# Side-chain edits to an antibody Fv modelled against an S4 domain protein

## The starting design

The starting design is an antibody Fv of 229 residues, directed at an S4 domain protein from Eubacteriales.

Target sequence: MKEVKRVFIDTDFIKLDNLLKLGGIVQTGGQAKVMIQNGEVTLNGYTCEMRNKKIKNGDKVETPNHIIEVYYK

Starting design: VH: EVQLVESGGGLVQPGGSLRLSCSASGFTFSKHAMHWVRQVPGKGLVWISFTSNLGSNTAYADSVRGRFIISRDNAKNTLYLEMNNLRGEDTAVYYCARKVHGLDDWGQGTLVTVSS VL: DIQLTQSPDSLAVSLGERATINCKSSQSDEDTDDGDKPFNWYQQRPGQPPRLLIHWVSNRASGVPDRFSGSGFGTDFTLTITSLQAEDVAIYYCQQGYKSIRTFGQGTKLEIK

Here is the predicted structure of the unmutated complex.
Amino acid sequence: MKEVKRVFIDTDFIKLDNLLKLGGIVQTGGQAKVMIQNGEVTLNGYTCEMRNKKIKNGDKVETPNHIIEVYYK
Amino acid sequence: EVQLVESGGGLVQPGGSLRLSCSASGFTFSKHAMHWVRQVPGKGLVWISFTSNLGSNTAYADSVRGRFIISRDNAKNTLYLEMNNLRGEDTAVYYCARKVHGLDDWGQGTLVTVSS
Amino acid sequence: DIQLTQSPDSLAVSLGERATINCKSSQSDEDTDDGDKPFNWYQQRPGQPPRLLIHWVSNRASGVPDRFSGSGFGTDFTLTITSLQAEDVAIYYCQQGYKSIRTFGQGTKLEIK
Repeated sequence: MKEVKRVFIDTDFIKLDNLLKLGGIVQTGGQAKVMIQNGEVTLNGYTCEMRNKKIKNGDKVETPNHIIEVYYK
Repeated sequence: EVQLVESGGGLVQPGGSLRLSCSASGFTFSKHAMHWVRQVPGKGLVWISFTSNLGSNTAYADSVRGRFIISRDNAKNTLYLEMNNLRGEDTAVYYCARKVHGLDDWGQGTLVTVSS
Repeated sequence: DIQLTQSPDSLAVSLGERATINCKSSQSDEDTDDGDKPFNWYQQRPGQPPRLLIHWVSNRASGVPDRFSGSGFGTDFTLTITSLQAEDVAIYYCQQGYKSIRTFGQGTKLEIK
């Protein structure tokens, strides 16, 4: 059972690697890069290997142990 | 030195099953996603499937979804492809490949022939 | 449904000359930076497995000579080989890795004129 984290943004988007840091999934951009490029991250059910992918309001990002739901403030 | 060695190919009848293996050495296997790609002799490359480095995420080409199962055993440094309900169109050389930036390392391939 | 169409299907180029291979994607992902696209090029010499040449649009893989370069904008991607050499005779494939699937182009056969 994965822990759900809700992340609130006040911009149009957040880049995927920054989202993983902001949500506390990883501590560094390098850790985010490794997780993303190894295919461990999905965006709305599809594998995403693009660390600079723009994540927007309503997007759902899944990692091995967490689900991140992104919302506008 | 990275090495990937496929095995388990051969002749099989339509409707049959076959399991391919890919033995990996020269790198930390559990830190890399792995892929299967096939090529009908004389034709182009066709991506089949991948598994993430821990096996927690997989994906398949539509042509094999429901018939092929990718898996890995990180303790044995081995990638697998279980192929069920084989058809003539599955006849190809099957390559395993390691993901680093793209598909950076490839094996020599193993031939699967599906024929009556 | 992402399709990659290469052009030309084959070409013959004199030694020392420039070869250009184009690849067009049926879709573009506008939600990322231009240089952050999982778009790659592979070389396959006769009787050999494929070899990665270019990854992420324009980055040469290790051991690839600098006469190989890649570029791309929108849905249009290009592999350029300058100063063509005899060992460059091969089939070249583009590849994209958007979402959960990978797609290869149909291949372009390069020969010496």

All structures and changes in binding described here come from calculation, not experiment. Numbering is sequential along each chain, with no antibody scheme applied. Binder residues are marked VH or VL, and unmarked residues belong to the target.

The Fv sits mostly on target loops. VH CDR-H2 covers Asn38, Gly39 and Glu40 and reaches Thr47, while VH Lys99 in CDR-H3 contacts Gln37 and Glu49. VL CDR-L3 runs along Tyr46, Thr47 and Glu49, and several VL side chains surround Met50. The aspartates of VL CDR-L1 meet Asn52 and a basic patch formed by Lys15, Lys53, Lys54 and Lys56.

Each trial is compared with the baseline, meaning the best design up to that point.

## Trial 1: VH S52Y and VL S100F

Both edits replace a serine with an aromatic residue. VH Ser52 hydrogen-bonds to Glu40, and VL Ser100 to the backbone of Thr47. The pair is predicted to impair binding severely and is not kept. The complex cannot be modelled reliably, so its contacts are unknown. Either ring may be too large for a site occupied by a small hydroxyl side chain.

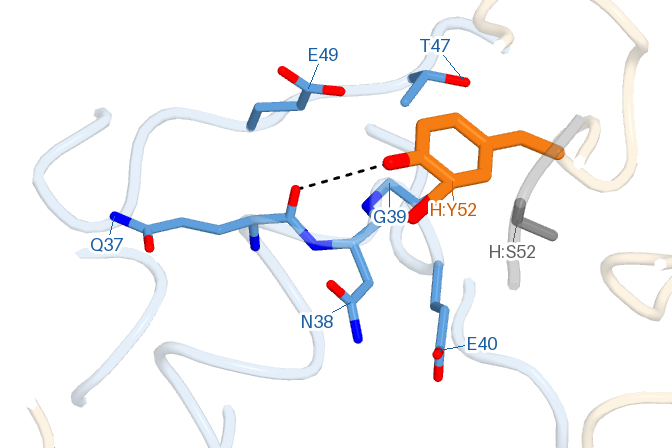
VH S52Y near target Asn38, Gly39, Glu40 and Thr47, with the old side chain gray, the new one orange and the target's residues blue. Here and below, any dashes link polar atoms that lie close in one sampled model; the discussion ignores those that don't recur across predictions.

## Trial 2: VL D31E and VL D33G

VL Asp31 rests against Lys53, forms a salt bridge with Lys56 and shares a backbone hydrogen bond with Lys54. VL Asp33 pairs with Lys15. The calculation finds little difference, and the baseline stands.

VL Glu31 keeps the backbone bond and bridges to both Lys53 and Lys56. VL Gly33 gives up Lys15 but bonds, backbone to backbone, with Asn52. Elsewhere, VH Lys99 loses its salt bridge to Glu49, and VL Tyr98 leaves Met50. Gains and losses may roughly cancel.

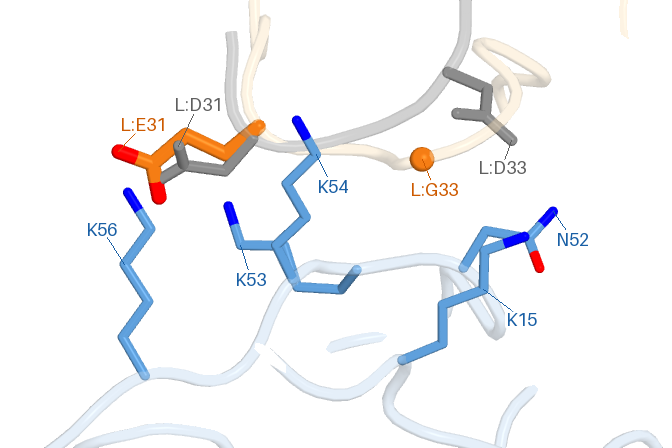
VL D31E and VL D33G with target Lys15, Asn52, Lys53, Lys54 and Lys56.

## Trial 3: VL P38V

VL Pro38, in CDR-L1, lies against Met50. With valine in its place, the modelled interaction gets weaker, and the edit is dropped. No dependable structure emerges. Since valine is also nonpolar, the loss may reflect proline's particular shape or its restraint of the loop backbone.

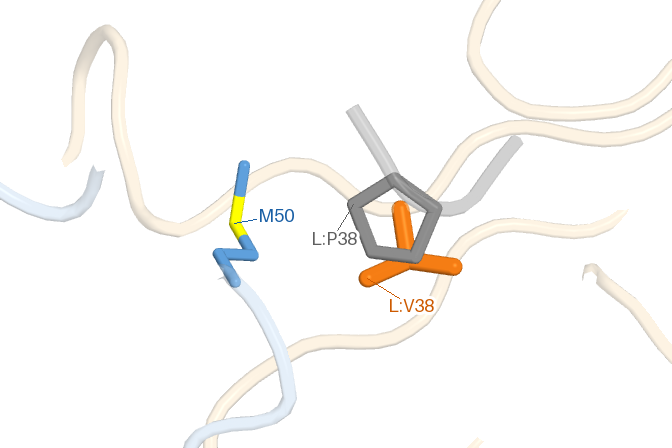
VL P38V beside target Met50.

## Trial 4: VH K31N and VL D36G

VH Lys31, in CDR-H1, makes a backbone hydrogen bond to Asn38. VL Asp36 bonds to both the side chain and the backbone of Asn52. The variant comes out behind in the prediction and is set aside, with its placement on the target uncertain. Glycine removes a hydrogen-bonding side chain and may loosen CDR-L1, but the VH edit could also contribute.

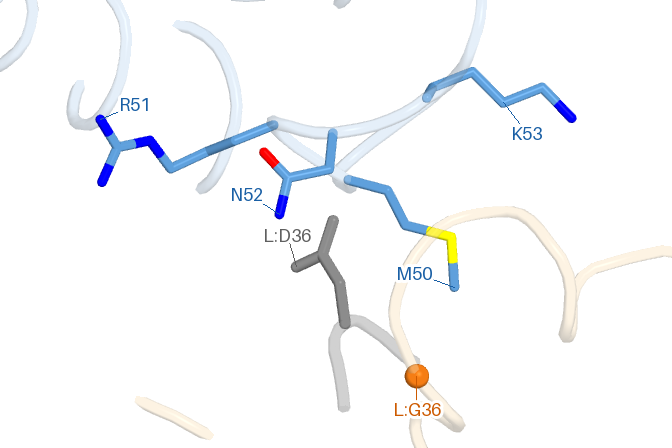
VL D36G with target Met50, Arg51, Asn52 and Lys53.

## Trial 5: VH N57S

VH Asn57, in CDR-H2, hydrogen-bonds to Thr47 and to the backbone of Gly39. Serine is disfavored by the calculation, so asparagine stays. The model is too uncertain to show new contacts. Plausibly, the amide can span these partners and a shorter hydroxyl side chain cannot.

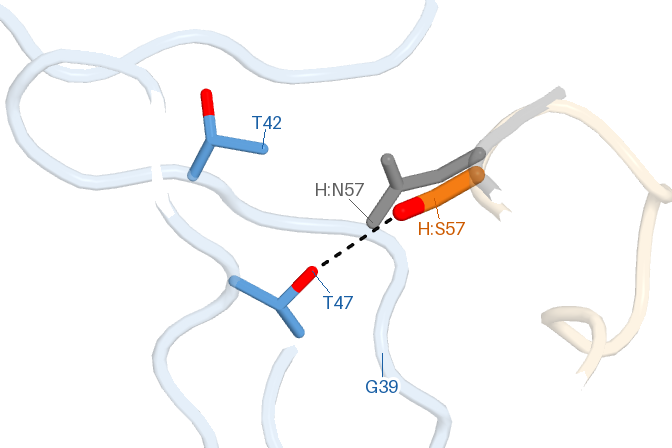
VH N57S near target Gly39, Thr42 and Thr47.

## Trial 6: VH F50P and VL Y98R

VH Phe50 lies over Gly39 and Thr47, while VL Tyr98 touches Met50. The edited design ranks far lower and is discarded. It has no well-defined binding mode. Proline may distort the strand leading into CDR-H2, and arginine brings charge next to a nonpolar methionine. Their effects cannot be separated.

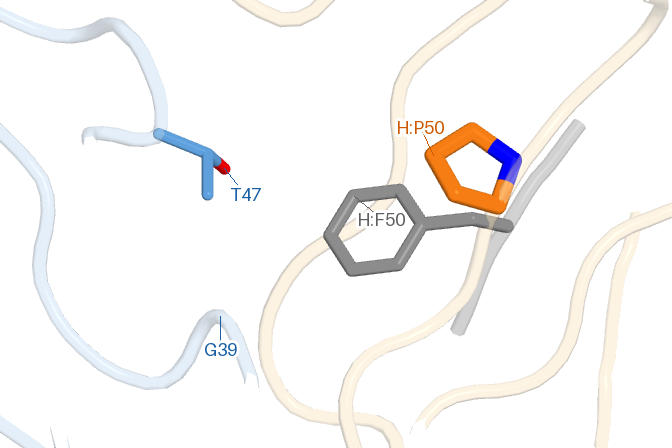
VH F50P with target Gly39 and Thr47.

## Trial 7: VH S52F and VH N53K

VH Ser52 bonds to Glu40, and the adjacent VH Asn53 sits against Asn38 and Glu40. Together the edits are predicted to impair binding, leaving the baseline unchanged. The resulting geometry is unreliable. Lysine might in principle pair with Glu40, but phenylalanine removes the hydroxyl that bonds to it. Both designs with a ring at VH 52 fall behind, which suggests crowding, although each carries a second edit.

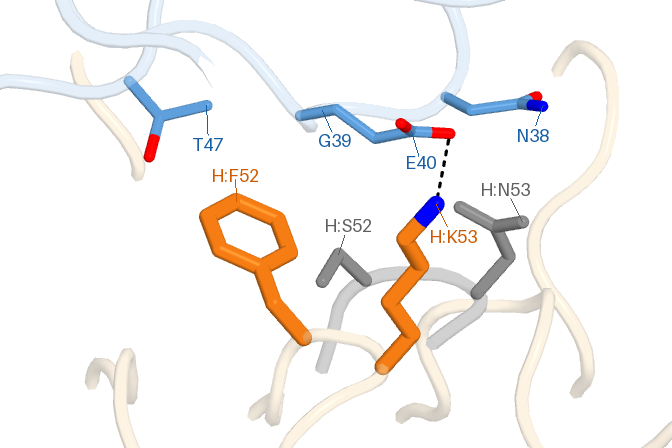
VH S52F and VH N53K near target Asn38, Gly39, Glu40 and Thr47.

## Trial 8: VH N57K and VL D31E

VH Asn57 links Gly39 with Thr47, and VL Asp31 engages Lys53, Lys54 and Lys56. The modelled interaction weakens, and neither edit is retained. No trustworthy contacts can be read from this model. Because VL D31E was tolerated in the trial 2 pairing, VH Lys57 is the likelier cause. Like serine, it lacks the amide that seems to fit this site.

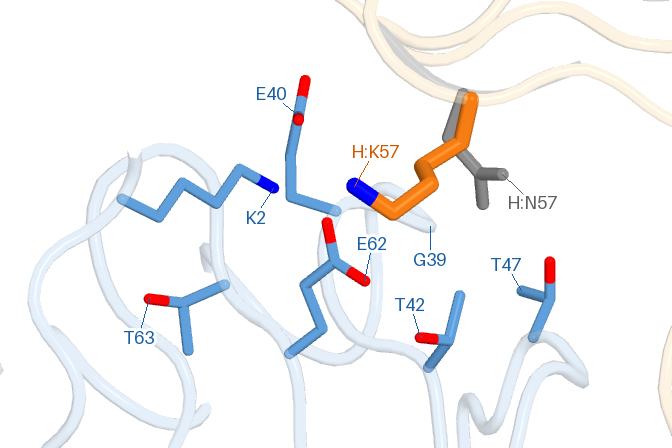
VH N57K near target Gly39, Glu40, Thr42 and Thr47.

## Trial 9: VL S100L

VL Ser100, in CDR-L3, hydrogen-bonds to the backbone of Thr47. Leucine ranks lower and is not adopted. Its pose is unresolved, but it adds bulk and has no hydroxyl to offer. The same reasoning could apply to phenylalanine in trial 1.

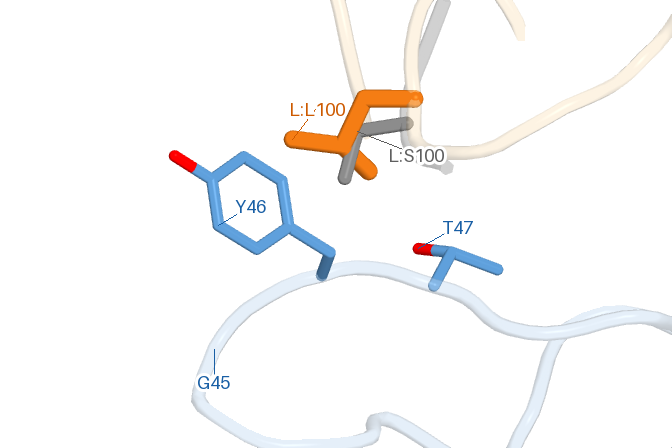
VL S100L beside target Gly45, Tyr46 and Thr47.

## Trial 10: VH N53L and VL K99R

VH Asn53 contacts Asn38 and Glu40, and VL Lys99 leans on Tyr46. The pair is predicted to improve binding greatly and becomes the baseline.

VH Leu53 keeps the same neighbors and adds a backbone hydrogen bond to Glu40, while VH Leu54 loses its own. VL Arg99 stays on Tyr46. In CDR-L1, VL Asp33 gains a hydrogen bond to Asn52, and VL Asp36 reaches Met50. The contacts of VH Lys31 with Asn38 and VH Phe50 with Thr47 disappear. Leucine may cover the Asn38 and Glu40 side chains better, at less cost in shedding water, but this trial alone cannot assign the gain.

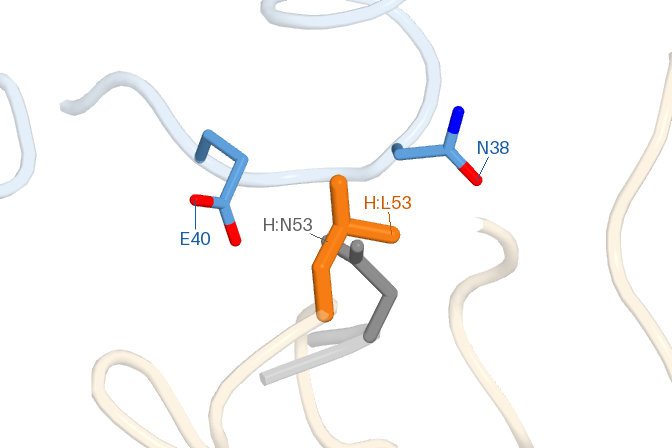
VH N53L with target Asn38 and Glu40.

## Trial 11: VL D31N

In the current baseline, VL Asp31 forms salt bridges with Lys54 and Lys56, along with its backbone bond to Lys54. The neutral amide comes out far behind in the prediction, so aspartate remains.

VL Asn31 preserves the backbone bond and touches Lys53, but the salt bridges are gone, as is the hydrogen bond from VL Asp33 to Asn52. Since the size hardly changes, negative charge is probably what matters. That also fits the tolerance of glutamate in trial 2.

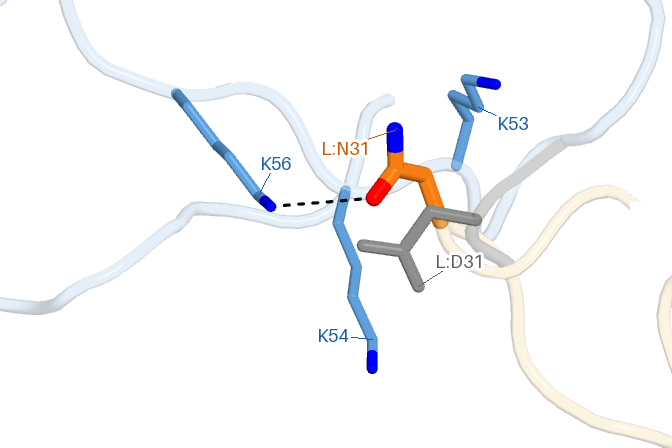
VL D31N with target Lys53, Lys54 and Lys56.

## Trial 12: VL R102Y

VL Arg102, in CDR-L3, forms a salt bridge with Glu49. With tyrosine there, the modelled interaction gets stronger, and the edit joins the baseline.

VL Tyr102 hydrogen-bonds to Glu49 and lies against it, and VL Ser100 gains a further hydrogen bond to Thr47. A fairly rigid ring bearing a hydroxyl may fit this site better than a flexible cation, even at the price of a charge pair.

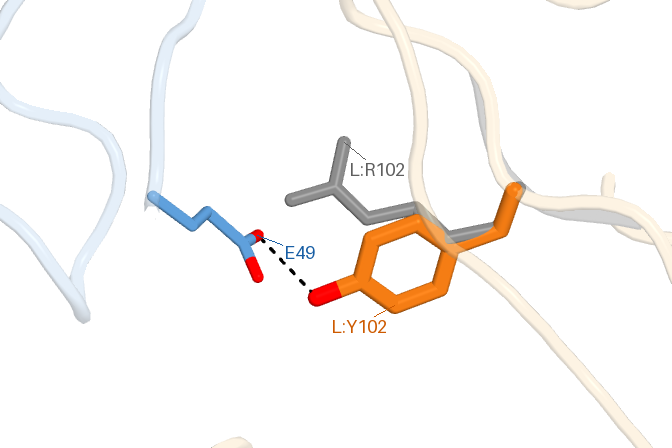
VL R102Y with target Glu49.

## Trial 13: VH F50L and VL R99Y

VH Phe50 now covers Gly39, and VL Arg99 rests on Tyr46. The combination is strongly disfavored by the calculation and is not carried forward.

VL Tyr99 contacts Tyr46 and Cys48 and hydrogen-bonds to Lys53. VH Leu50, however, makes no lasting contact with the target. VH Ala33 also loses its hold on Asn38, and VH Asn57 its bond to Thr47. The losses cluster in VH, suggesting that the phenyl ring supports that side, though VL Tyr99 could instead be shifting the Fv.

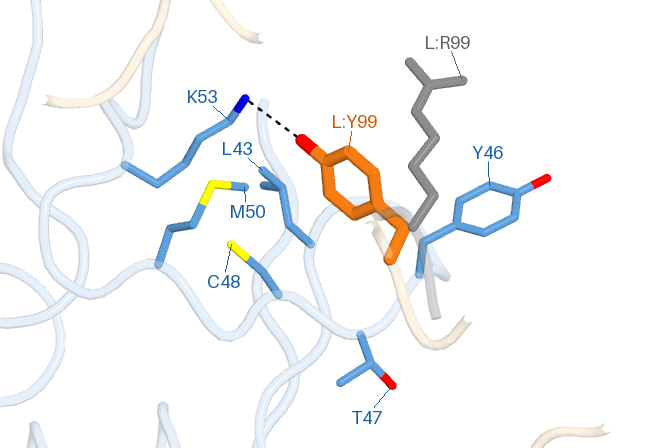
VL R99Y near target Tyr46, Thr47, Cys48, Met50 and Lys53.

## Trial 14: VL R99K

This edit restores the starting lysine in place of VL Arg99, which touches Tyr46. Predicted binding is essentially unchanged, and the baseline keeps arginine.

VL Lys99 also lies on Tyr46, and VL Glu30 gains a salt bridge with Lys53. Either long, basic side chain appears to serve. This points to VH N53L as the main source of the gain in trial 10, although the comparison is made with VL Tyr102 present.

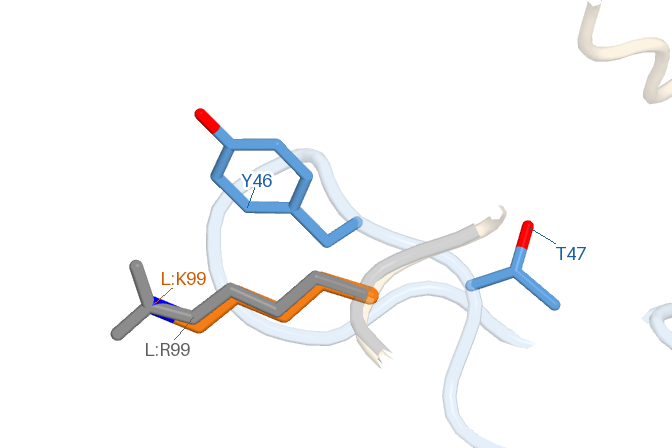
VL R99K beside target Tyr46 and Thr47.

## Trial 15: VL G35D

VL Gly35, in CDR-L1, has no persistent contact with the target. Aspartate ranks about level with it and is not taken up. VL Asp35 only grazes Asn52, while VL Asp36 gains contact with Arg51. The added charge finds no salt-bridge partner, which may explain its lack of effect.

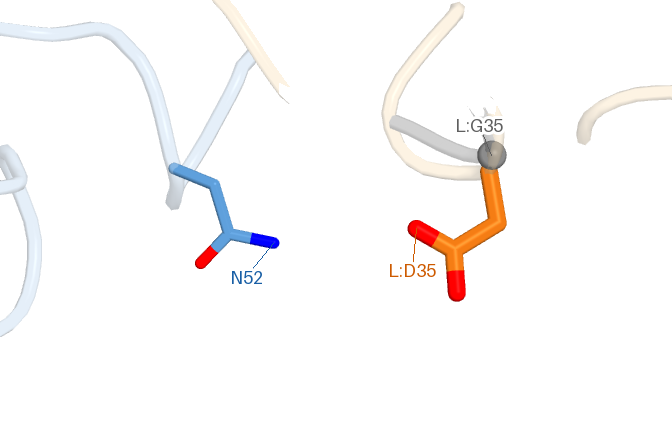
VL G35D near target Asn52.

## The best design

The best design is that of trial 12, carrying VH N53L, VL K99R and VL R102Y. It ranks far higher than the start in predicted binding, and its interface is modelled with confidence.

Final design: VH: EVQLVESGGGLVQPGGSLRLSCSASGFTFSKHAMHWVRQVPGKGLVWISFTSLLGSNTAYADSVRGRFIISRDNAKNTLYLEMNNLRGEDTAVYYCARKVHGLDDWGQGTLVTVSS VL: DIQLTQSPDSLAVSLGERATINCKSSQSDEDTDDGDKPFNWYQQRPGQPPRLLIHWVSNRASGVPDRFSGSGFGTDFTLTITSLQAEDVAIYYCQQGYRSIYTFGQGTKLEIK

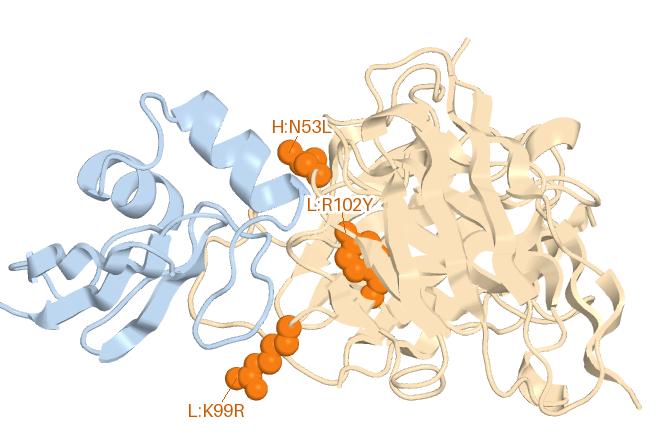
The whole final complex, with the target pale blue, the binder pale orange and the side chains that differ from the start as orange spheres.

## What the target wants from a binder

Around target Asn38, Gly39, Glu40 and Thr47, the predictions favor leucine at VH 53 and the amide of VH Asn57. They also support keeping the small hydroxyl of VH Ser52 and the ring of VH Phe50, although these were changed only in paired edits.

Along Tyr46 to Met50, they favor serine at VL 100 for hydrogen bonding to Thr47, tyrosine at VL 102 against Glu49, and proline at VL 38 against Met50. Lysine and arginine do about equally well at VL 99. The lysine patch calls for an acid at VL 31, while VL Asp36 is worth retaining beside Asn52 on weaker evidence.

The calculations argue against neutralizing VL 31, replacing the VH 57 amide with serine or lysine, and putting bulky residues at VL 100 or, less certainly, VH 52. Extra negative charge at VL 35, on the edge of the interface, brings no predicted benefit.